Student: The target is a lipocalin-like domain-containing protein from Streptomyces.

Target sequence: MDKASQPTADPLLLAGTWKLLSLTSTEKGETTHPLGEDAHGQIMYTMDGCLSAQIGGSGGYIGYAGRYEFHNDVVVHHTIVGSTPQWENAALSRTVEFRDGLLILRAEPSNGLPAVTVVWKRLGR

Starting minibinder: EEEEEEELDEEERYIEKRLRQMMYFFLFQLQWFFSDEDPDEEKKRELADEFLREAKEFAKSPKAQRILRRLLRKFAKEYPKQFSDILERFEQ

Computed backbone of the complex, before any changes:
Amino acid sequence: MDKASQPTADPLLLAGTWKLLSLTSTEKGETTHPLGEDAHGQIMYTMDGCLSAQIGGSGGYIGYAGRYEFHNDVVVHHTIVGSTPQWENAALSRTVEFRDGLLILRAEPSNGLPAVTVVWKRLGR
Amino acid sequence: EEEEEEELDEEERYIEKRLRQMMYFFLFQLQWFFSDEDPDEEKKRELADEFLREAKEFAKSPKAQRILRRLLRKFAKEYPKQFSDILERFEQ
């Protein structure tokens, strides 16, 4: 009687190529652009669990690649290589929200540091 | 007593904007790449060293150094965990 399979795995929601729309930091109602208002970039997630992210702008550049896990609206980026050694072999947790065709990744405020929100738009579908 | 709003000329506004941007990028790196349970103070210190080196390399003129000092004092009040040691090292 029970022939229904479980819902589609979370990797299907992330897999693909995404273009950066914005990277902002917010504290006490003030919004800043750590990489500049001209920030641009790309993140790719593969169905077999790899990721690559590159973001740059007038304020700086970050890049890293590795593997990911996505469960319960949290993605963890397991970095293997990064634009600076401090980010290699790290586990970077982000909350995930899908809204209006956008992928929204957030790091919540902590240790006196402001929240960071990164908004992505899917490319090539 | 105190001149409330010393007007910055175009060069000074550019310098301040660039230095402020460097500070926000440093804070972003700390927030984005280290967990709340952050165990590795050495990596955080290395980022702080890199920030200070880059800021001092950009701010070579006396005018730029005065702007950097003012910004570091402002940021140390708002983000003491991240900037108090940096400010102390800059003012040595």

All structures and outcomes here come from computational predictions judged at the interface, not from measurements.

What does the binder swap W32V do?

Tutor: It ranks far lower than the starting design. W32 lies against the target's R94, A107, V116 and V118, and its backbone hydrogen-bonds to R94. Valine loses that bond and touches W87, L92 and R94 instead, while the binder's F33 leaves the target's I62 and Y64. A small side chain probably cannot fill this largely nonpolar site.

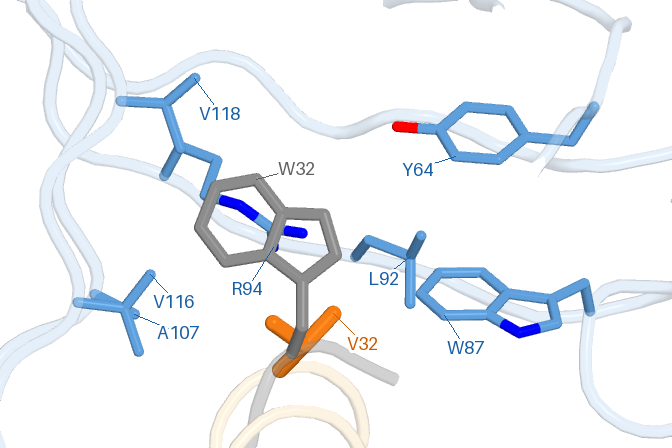
W32V near target R94, A107, V116 and V118, with the old side chain gray, the new one orange and target residues blue. Throughout, dashed lines are the polar contacts of just the one model drawn; the text counts only contacts that most of the models share.

Student: What about E12D, Y24R, Q31N and W32Y together?

Tutor: That step comes out behind in the prediction. Tyrosine keeps most of the tryptophan's contacts, but trades the target's A107 for I62. N31 bonds to the backbone of target P114, where glutamine bonded to E108 and S110. R24 still touches target T32, and position 12 has no steady contact. No single swap can be blamed.

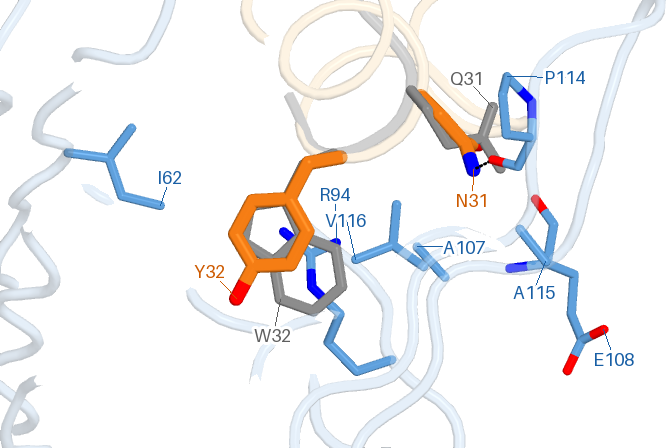
W32Y and Q31N beside target I62, R94, E108, P114 and V116.

Student: And Y24R, Q31N, W32F and E37D?

Tutor: This also scores below the start. F32 sits much as tyrosine did, again missing the target's A107. R24 adds a salt bridge to target E27, N31 bonds to the backbone of E108 and P114, and D37 makes no lasting contact. Smaller rings may fill the tryptophan's site less well, but both steps also share Y24R and Q31N.

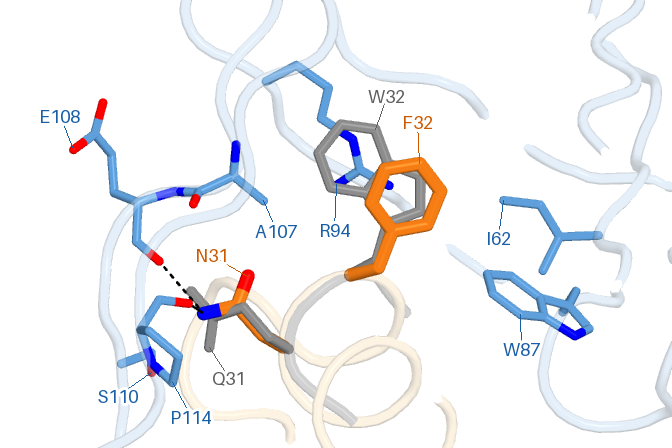
W32F and Q31N near target I62, R94, A107, E108 and P114.

Student: How does Q29L fare?

Tutor: Predicted affinity falls sharply. Q29, on the binder's first helix, rests against the target's W87. Leucine might seem a natural partner for that ring, yet the variant cannot be placed reliably on the target, so there are no new contacts to explain the loss.

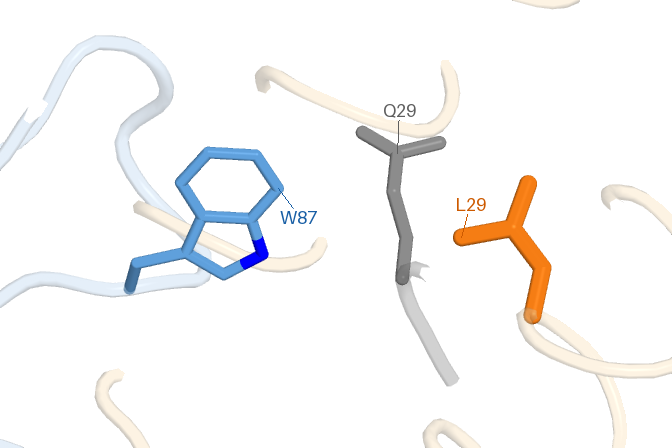
Q29L beside target W87, with the variant laid onto the earlier design's pose.

Student: What happens with Q31A, S35P, E50D and Y79H?

Tutor: They rank higher, and all are carried forward as the best design so far. A31 gives up glutamine's hydrogen bonds and touches the target's P109. P35, in the loop after the first helix, also meets P109 and forms a backbone bond with S110, where serine had no steady contact. H79 keeps tyrosine's bond to target E27 and adds one to the G112 backbone, while D50 only grazes Q86. A closer fit to the target loop around P109 may help, but the credit belongs to the group.

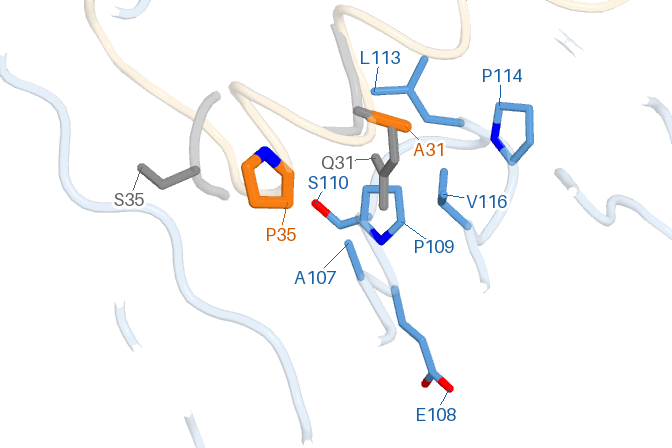
Q31A and S35P by target E108, P109, S110 and L113.

Student: What does E41L do to that design?

Tutor: It is predicted to impair binding severely. Neither residue at this position in the second helix makes steady contact with the target, although the binder's L47 loses touch with target W87. The contacts don't explain so large a drop.

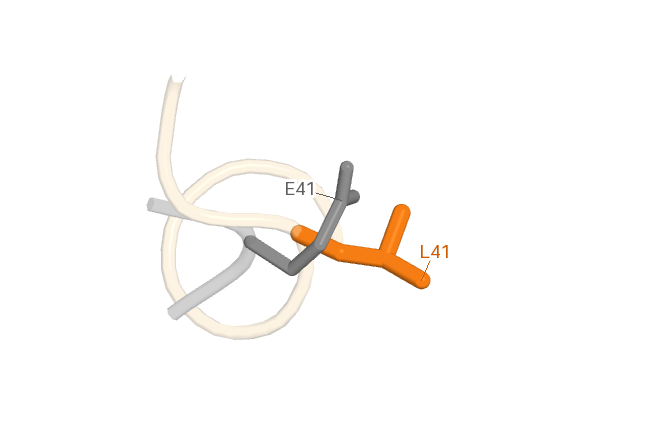
E41L, with no target residue close enough to be drawn.

Student: And L30F?

Tutor: The ranking stays about the same, so leucine remains. Both side chains lie against the target's L113, and the larger ring finds no new partner. Either nonpolar group seems to serve.

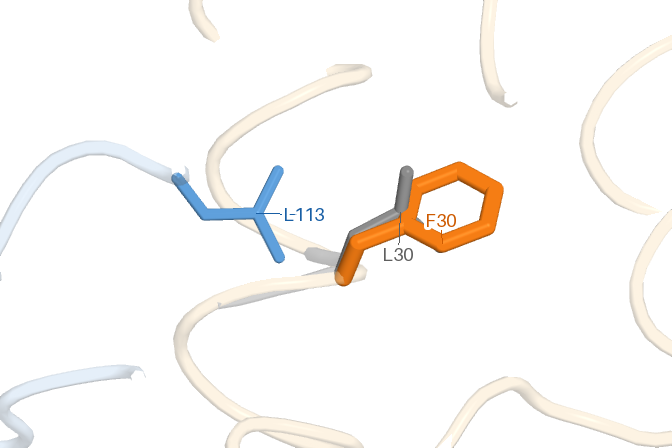
L30F next to target L113.

Student: What about Y24K?

Tutor: Predicted affinity hardly moves, and the swap is not kept. Lysine touches the target's T32 as tyrosine did, and elsewhere the binder's F34 meets target Q86. The T32 contact apparently needs no ring.

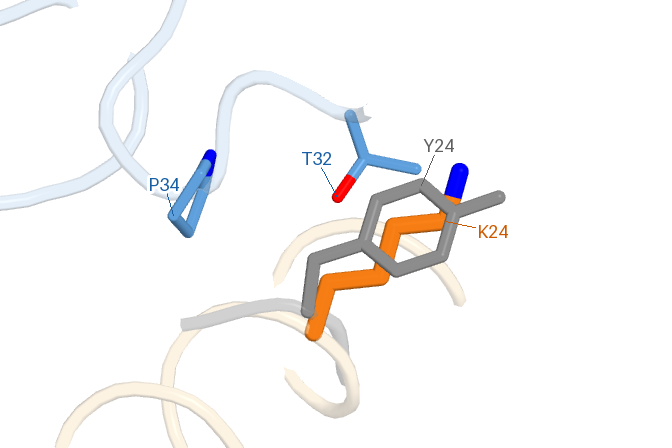
Y24K near target T32 and P34.

Student: What comes of F28Y?

Tutor: It scores far below the best design so far. Both rings sit among the target's L23, P34, I62 and V116, but with tyrosine the binder's F33 loses I62 and Y64, and L47 loses W87. A hydroxyl is costly to bury without a hydrogen-bond partner, and its bulk may also disturb the neighboring fit.

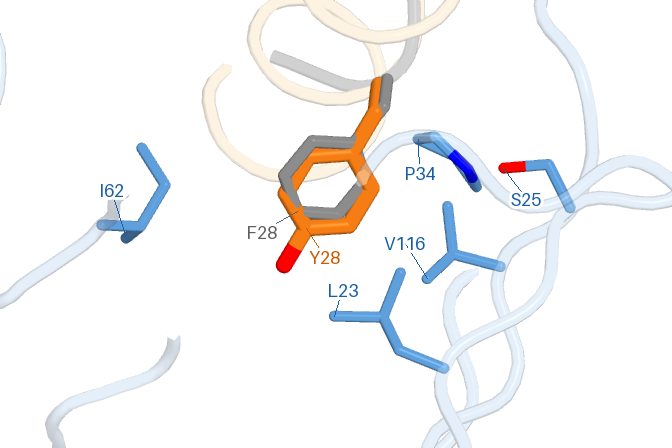
F28Y among target L23, S25, P34, I62 and V116.

Student: How about K43R, in the second helix?

Tutor: It comes out roughly level, so lysine stays. Arginine keeps the contact with the target's Q86 and adds hydrogen bonds to the backbone of Q86 and E88, while the binder's P35 loses its bond to S110. Extra hydrogen bonds need not bring a net gain.

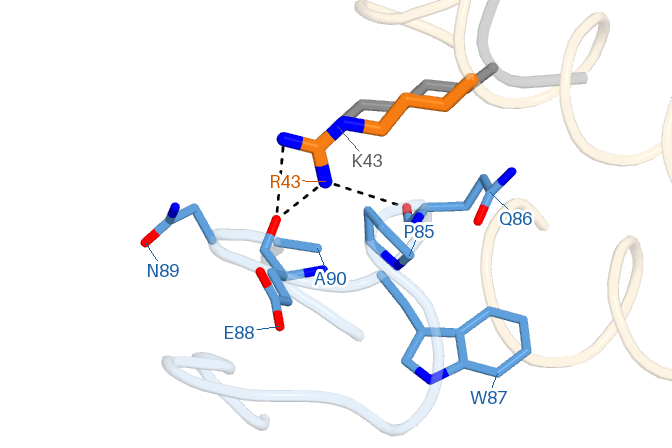
K43R beside target Q86, W87 and E88.

Student: What do L27F, F33G, L47A and Q82K do together?

Tutor: Predicted affinity falls steeply. F33 nestled against the target's I62, Y64, W87 and L92, whereas glycine only brushes W87, L92 and R94. A47 largely gives up leucine's hold on Q86 and W87, K82 leaves L113, and F27 touches L113 instead of P114. The whole binder shifts. Losing the F33 ring is a plausible cause, especially as glycine also weakens helices, but this step does not isolate it.

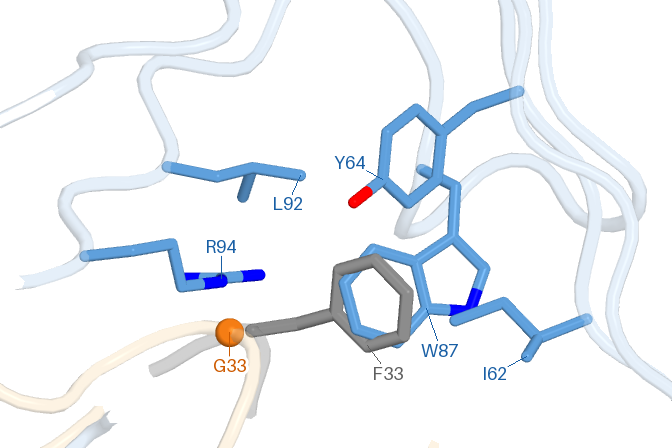
F33G near target I62, Y64, W87, L92 and R94.

Student: And L27Y, F28W, D36T and K43N?

Tutor: That combination ranks much lower. W28 touches the same target residues as phenylalanine, and N43 stays on Q86. Y27 adds hydrogen bonds to the target's E27 and G112, and T36 bonds to S110 through its backbone. However, the binder's Q21 loses its bonds to the backbone of target H33 and P34, and H79 loses its bond to E27. The larger rings may crowd the interface, though the swaps cannot be separated.

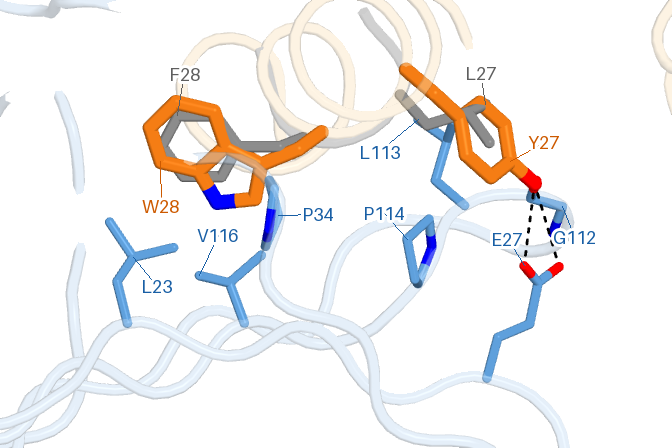
F28W and L27Y near target L23, E27, P34, L113 and V116.

Student: What does F28Q do?

Tutor: It comes out far behind, and the prediction settles on no reliable binding arrangement. Glutamine would put a polar amide where phenylalanine meets the target's nonpolar L23, P34, I62 and V116. Together with the tyrosine and tryptophan variants, this suggests a pocket selective for both size and nonpolar character.

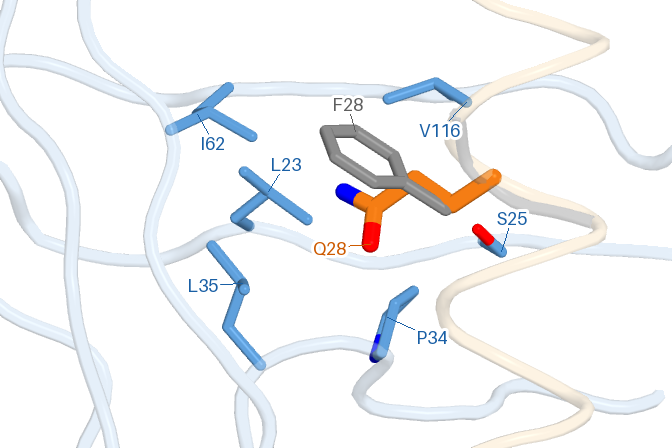
F28Q, laid onto the earlier design's pose, among target L23, P34, I62 and V116.

Student: What about P35D?

Tutor: The prediction is essentially unchanged, and proline stays. Aspartate gives up the target's P109 and S110 and just skims A91, while the binder's D36 moves against S110. So proline's contacts seem dispensable, and it is unlikely to explain the earlier gain alone.

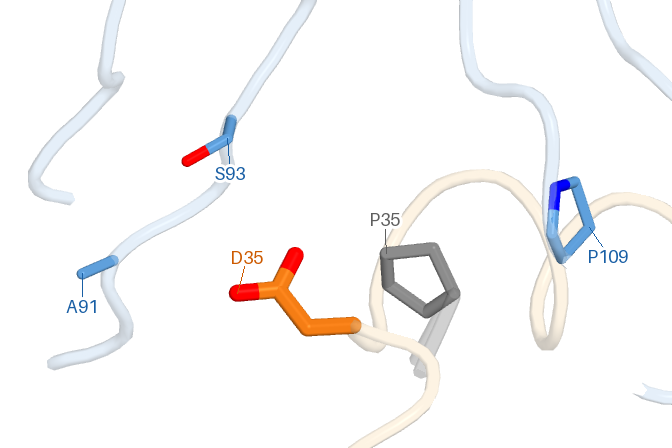
P35D near target A91, S93 and P109.

Student: And E37M, in the same loop?

Tutor: It scores about even and is not adopted. E37 touches and hydrogen-bonds to the target's N111, while methionine has no steady partner. That bond probably adds little, as is common where water can compete.

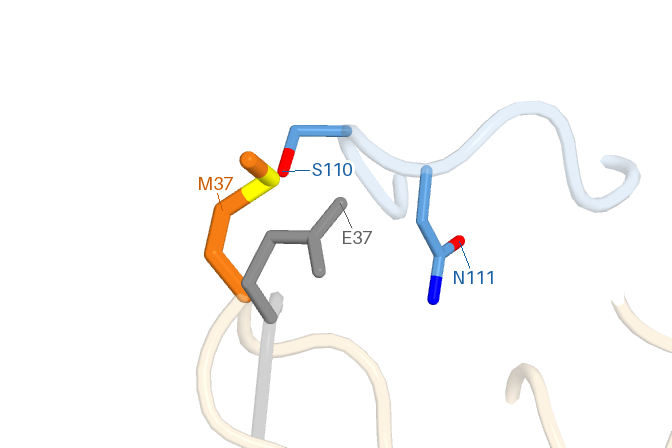
E37M near target S110 and N111.

Student: How does Y24F turn out?

Tutor: It ranks about the same, so tyrosine remains. Phenylalanine keeps the contact with the target's T32, suggesting the hydroxyl matters little. With the lysine result, position 24 looks tolerant.

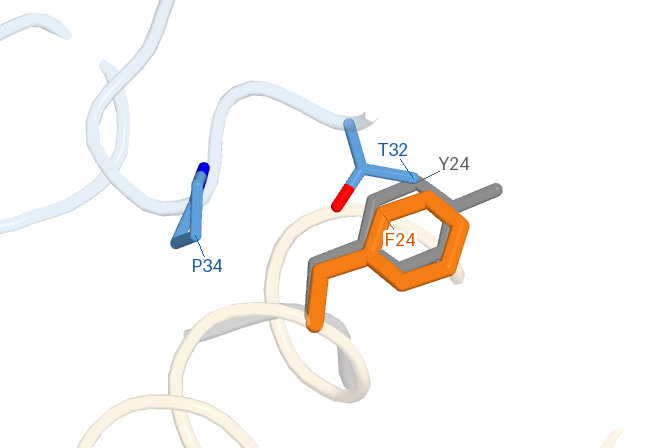
Y24F beside target T32 and P34.

Student: What does P39A do?

Tutor: It is predicted to improve binding, and joins the best design so far. Neither residue holds any contact with the target. Elsewhere, the binder's F28 gains target L35 and F34 gains Q86, while P35 loses its bond to S110. Removing a rigid proline may let the loop settle differently, but the F34 contact also appears in steps with no gain, so the cause is uncertain.

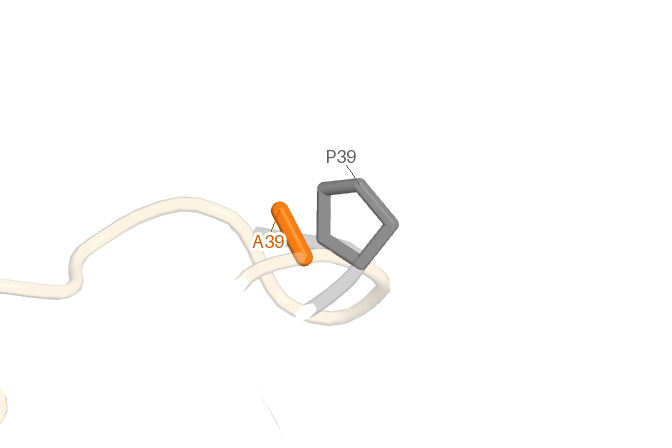
P39A, which has no target residue near enough to be drawn.

Student: What about F25G, L27F, P35E and E46R?

Tutor: They score far below that design. F25 covered the target's L35, G60 and I62, while glycine scarcely reaches P34 and G59. F27 adds L113 to its P114 contact, E35 forms a salt bridge with target R94, and R46 stays on Q86. The new contacts probably cannot repay the missing ring, although F25G is not tested alone.

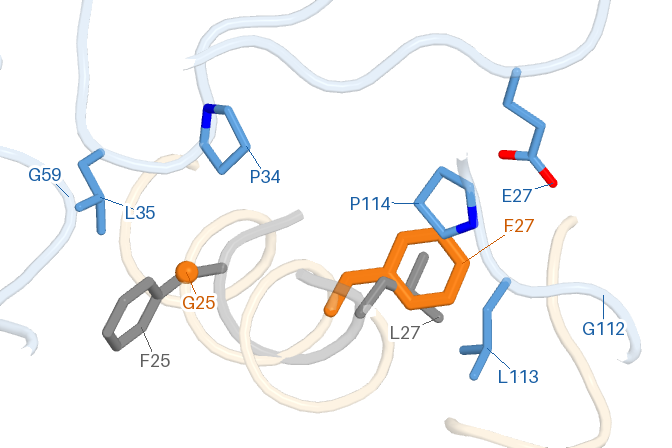
F25G and L27F near target P34, L35, G59, L113 and P114.

Student: And A31L, E37K, E46I and L47K?

Tutor: Predicted affinity falls. Alanine now touches the target's L113 and P114, and leucine spreads across A107, L113, A115 and V116. But I46 loses glutamate's hydrogen bond to Q86, K47 leaves W87, and K37 only grazes N111. A looser second helix may outweigh the added contact, though no swap is isolated.

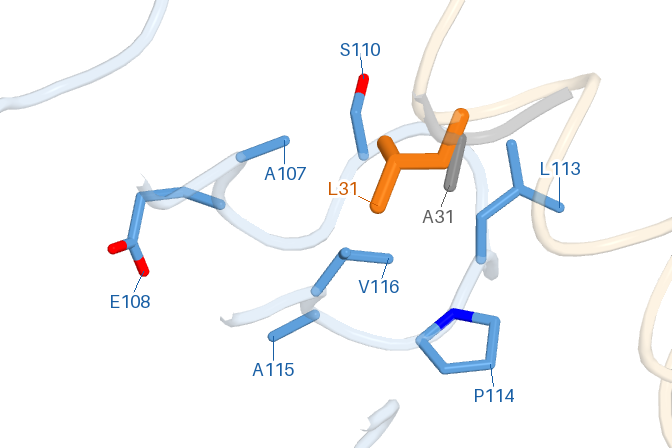
A31L near target A107, L113, P114, A115 and V116.

Student: Which design is best overall?

Tutor: The one carrying Q31A, S35P, P39A, E50D and Y79H, which ranks higher than the start and has a confidently predicted interface.

Final sequence: EEEEEEELDEEERYIEKRLRQMMYFFLFQLAWFFPDEDADEEKKRELADDFLREAKEFAKSPKAQRILRRLLRKFAKEHPKQFSDILERFEQ

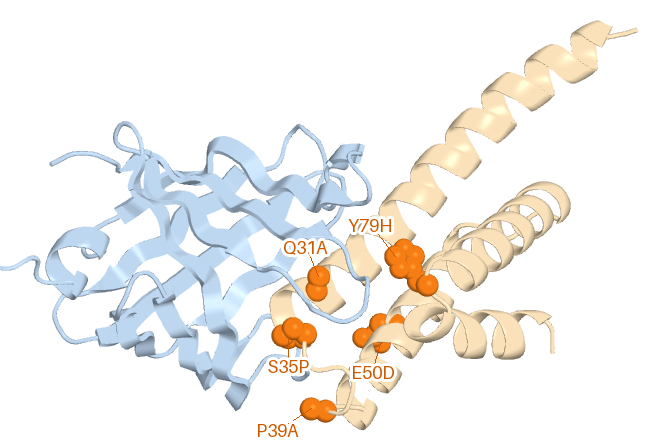
The final complex, with the target pale blue, the binder pale orange and side chains that differ from the start as orange spheres.

Student: So what does this target want from a binder?

Tutor: The predictions favor a helix that lays aromatic side chains on the target's nonpolar strands. The clearest needs are phenylalanine at binder position 28, against target L23, P34, I62 and V116, and tryptophan at 32, against R94, A107, V116 and V118. The binder's F25 and F33 flank these and also look important, though that evidence comes from combined swaps.

Around this core, the favored design has binder Q29 and L47 against target W87, and hydrogen bonds from binder Q21 to the H33 and P34 backbone, E46 to Q86, and H79 to E27. Alanine is preferred to proline at 39, while positions 24, 30, 35, 37 and 43 tolerate the single swaps tried.

The predictions argue against shrinking the core rings, adding polarity at 28, or putting leucine at 29 or 41. New salt bridges and hydrogen bonds at the rim do not appear to make up for a disturbed core.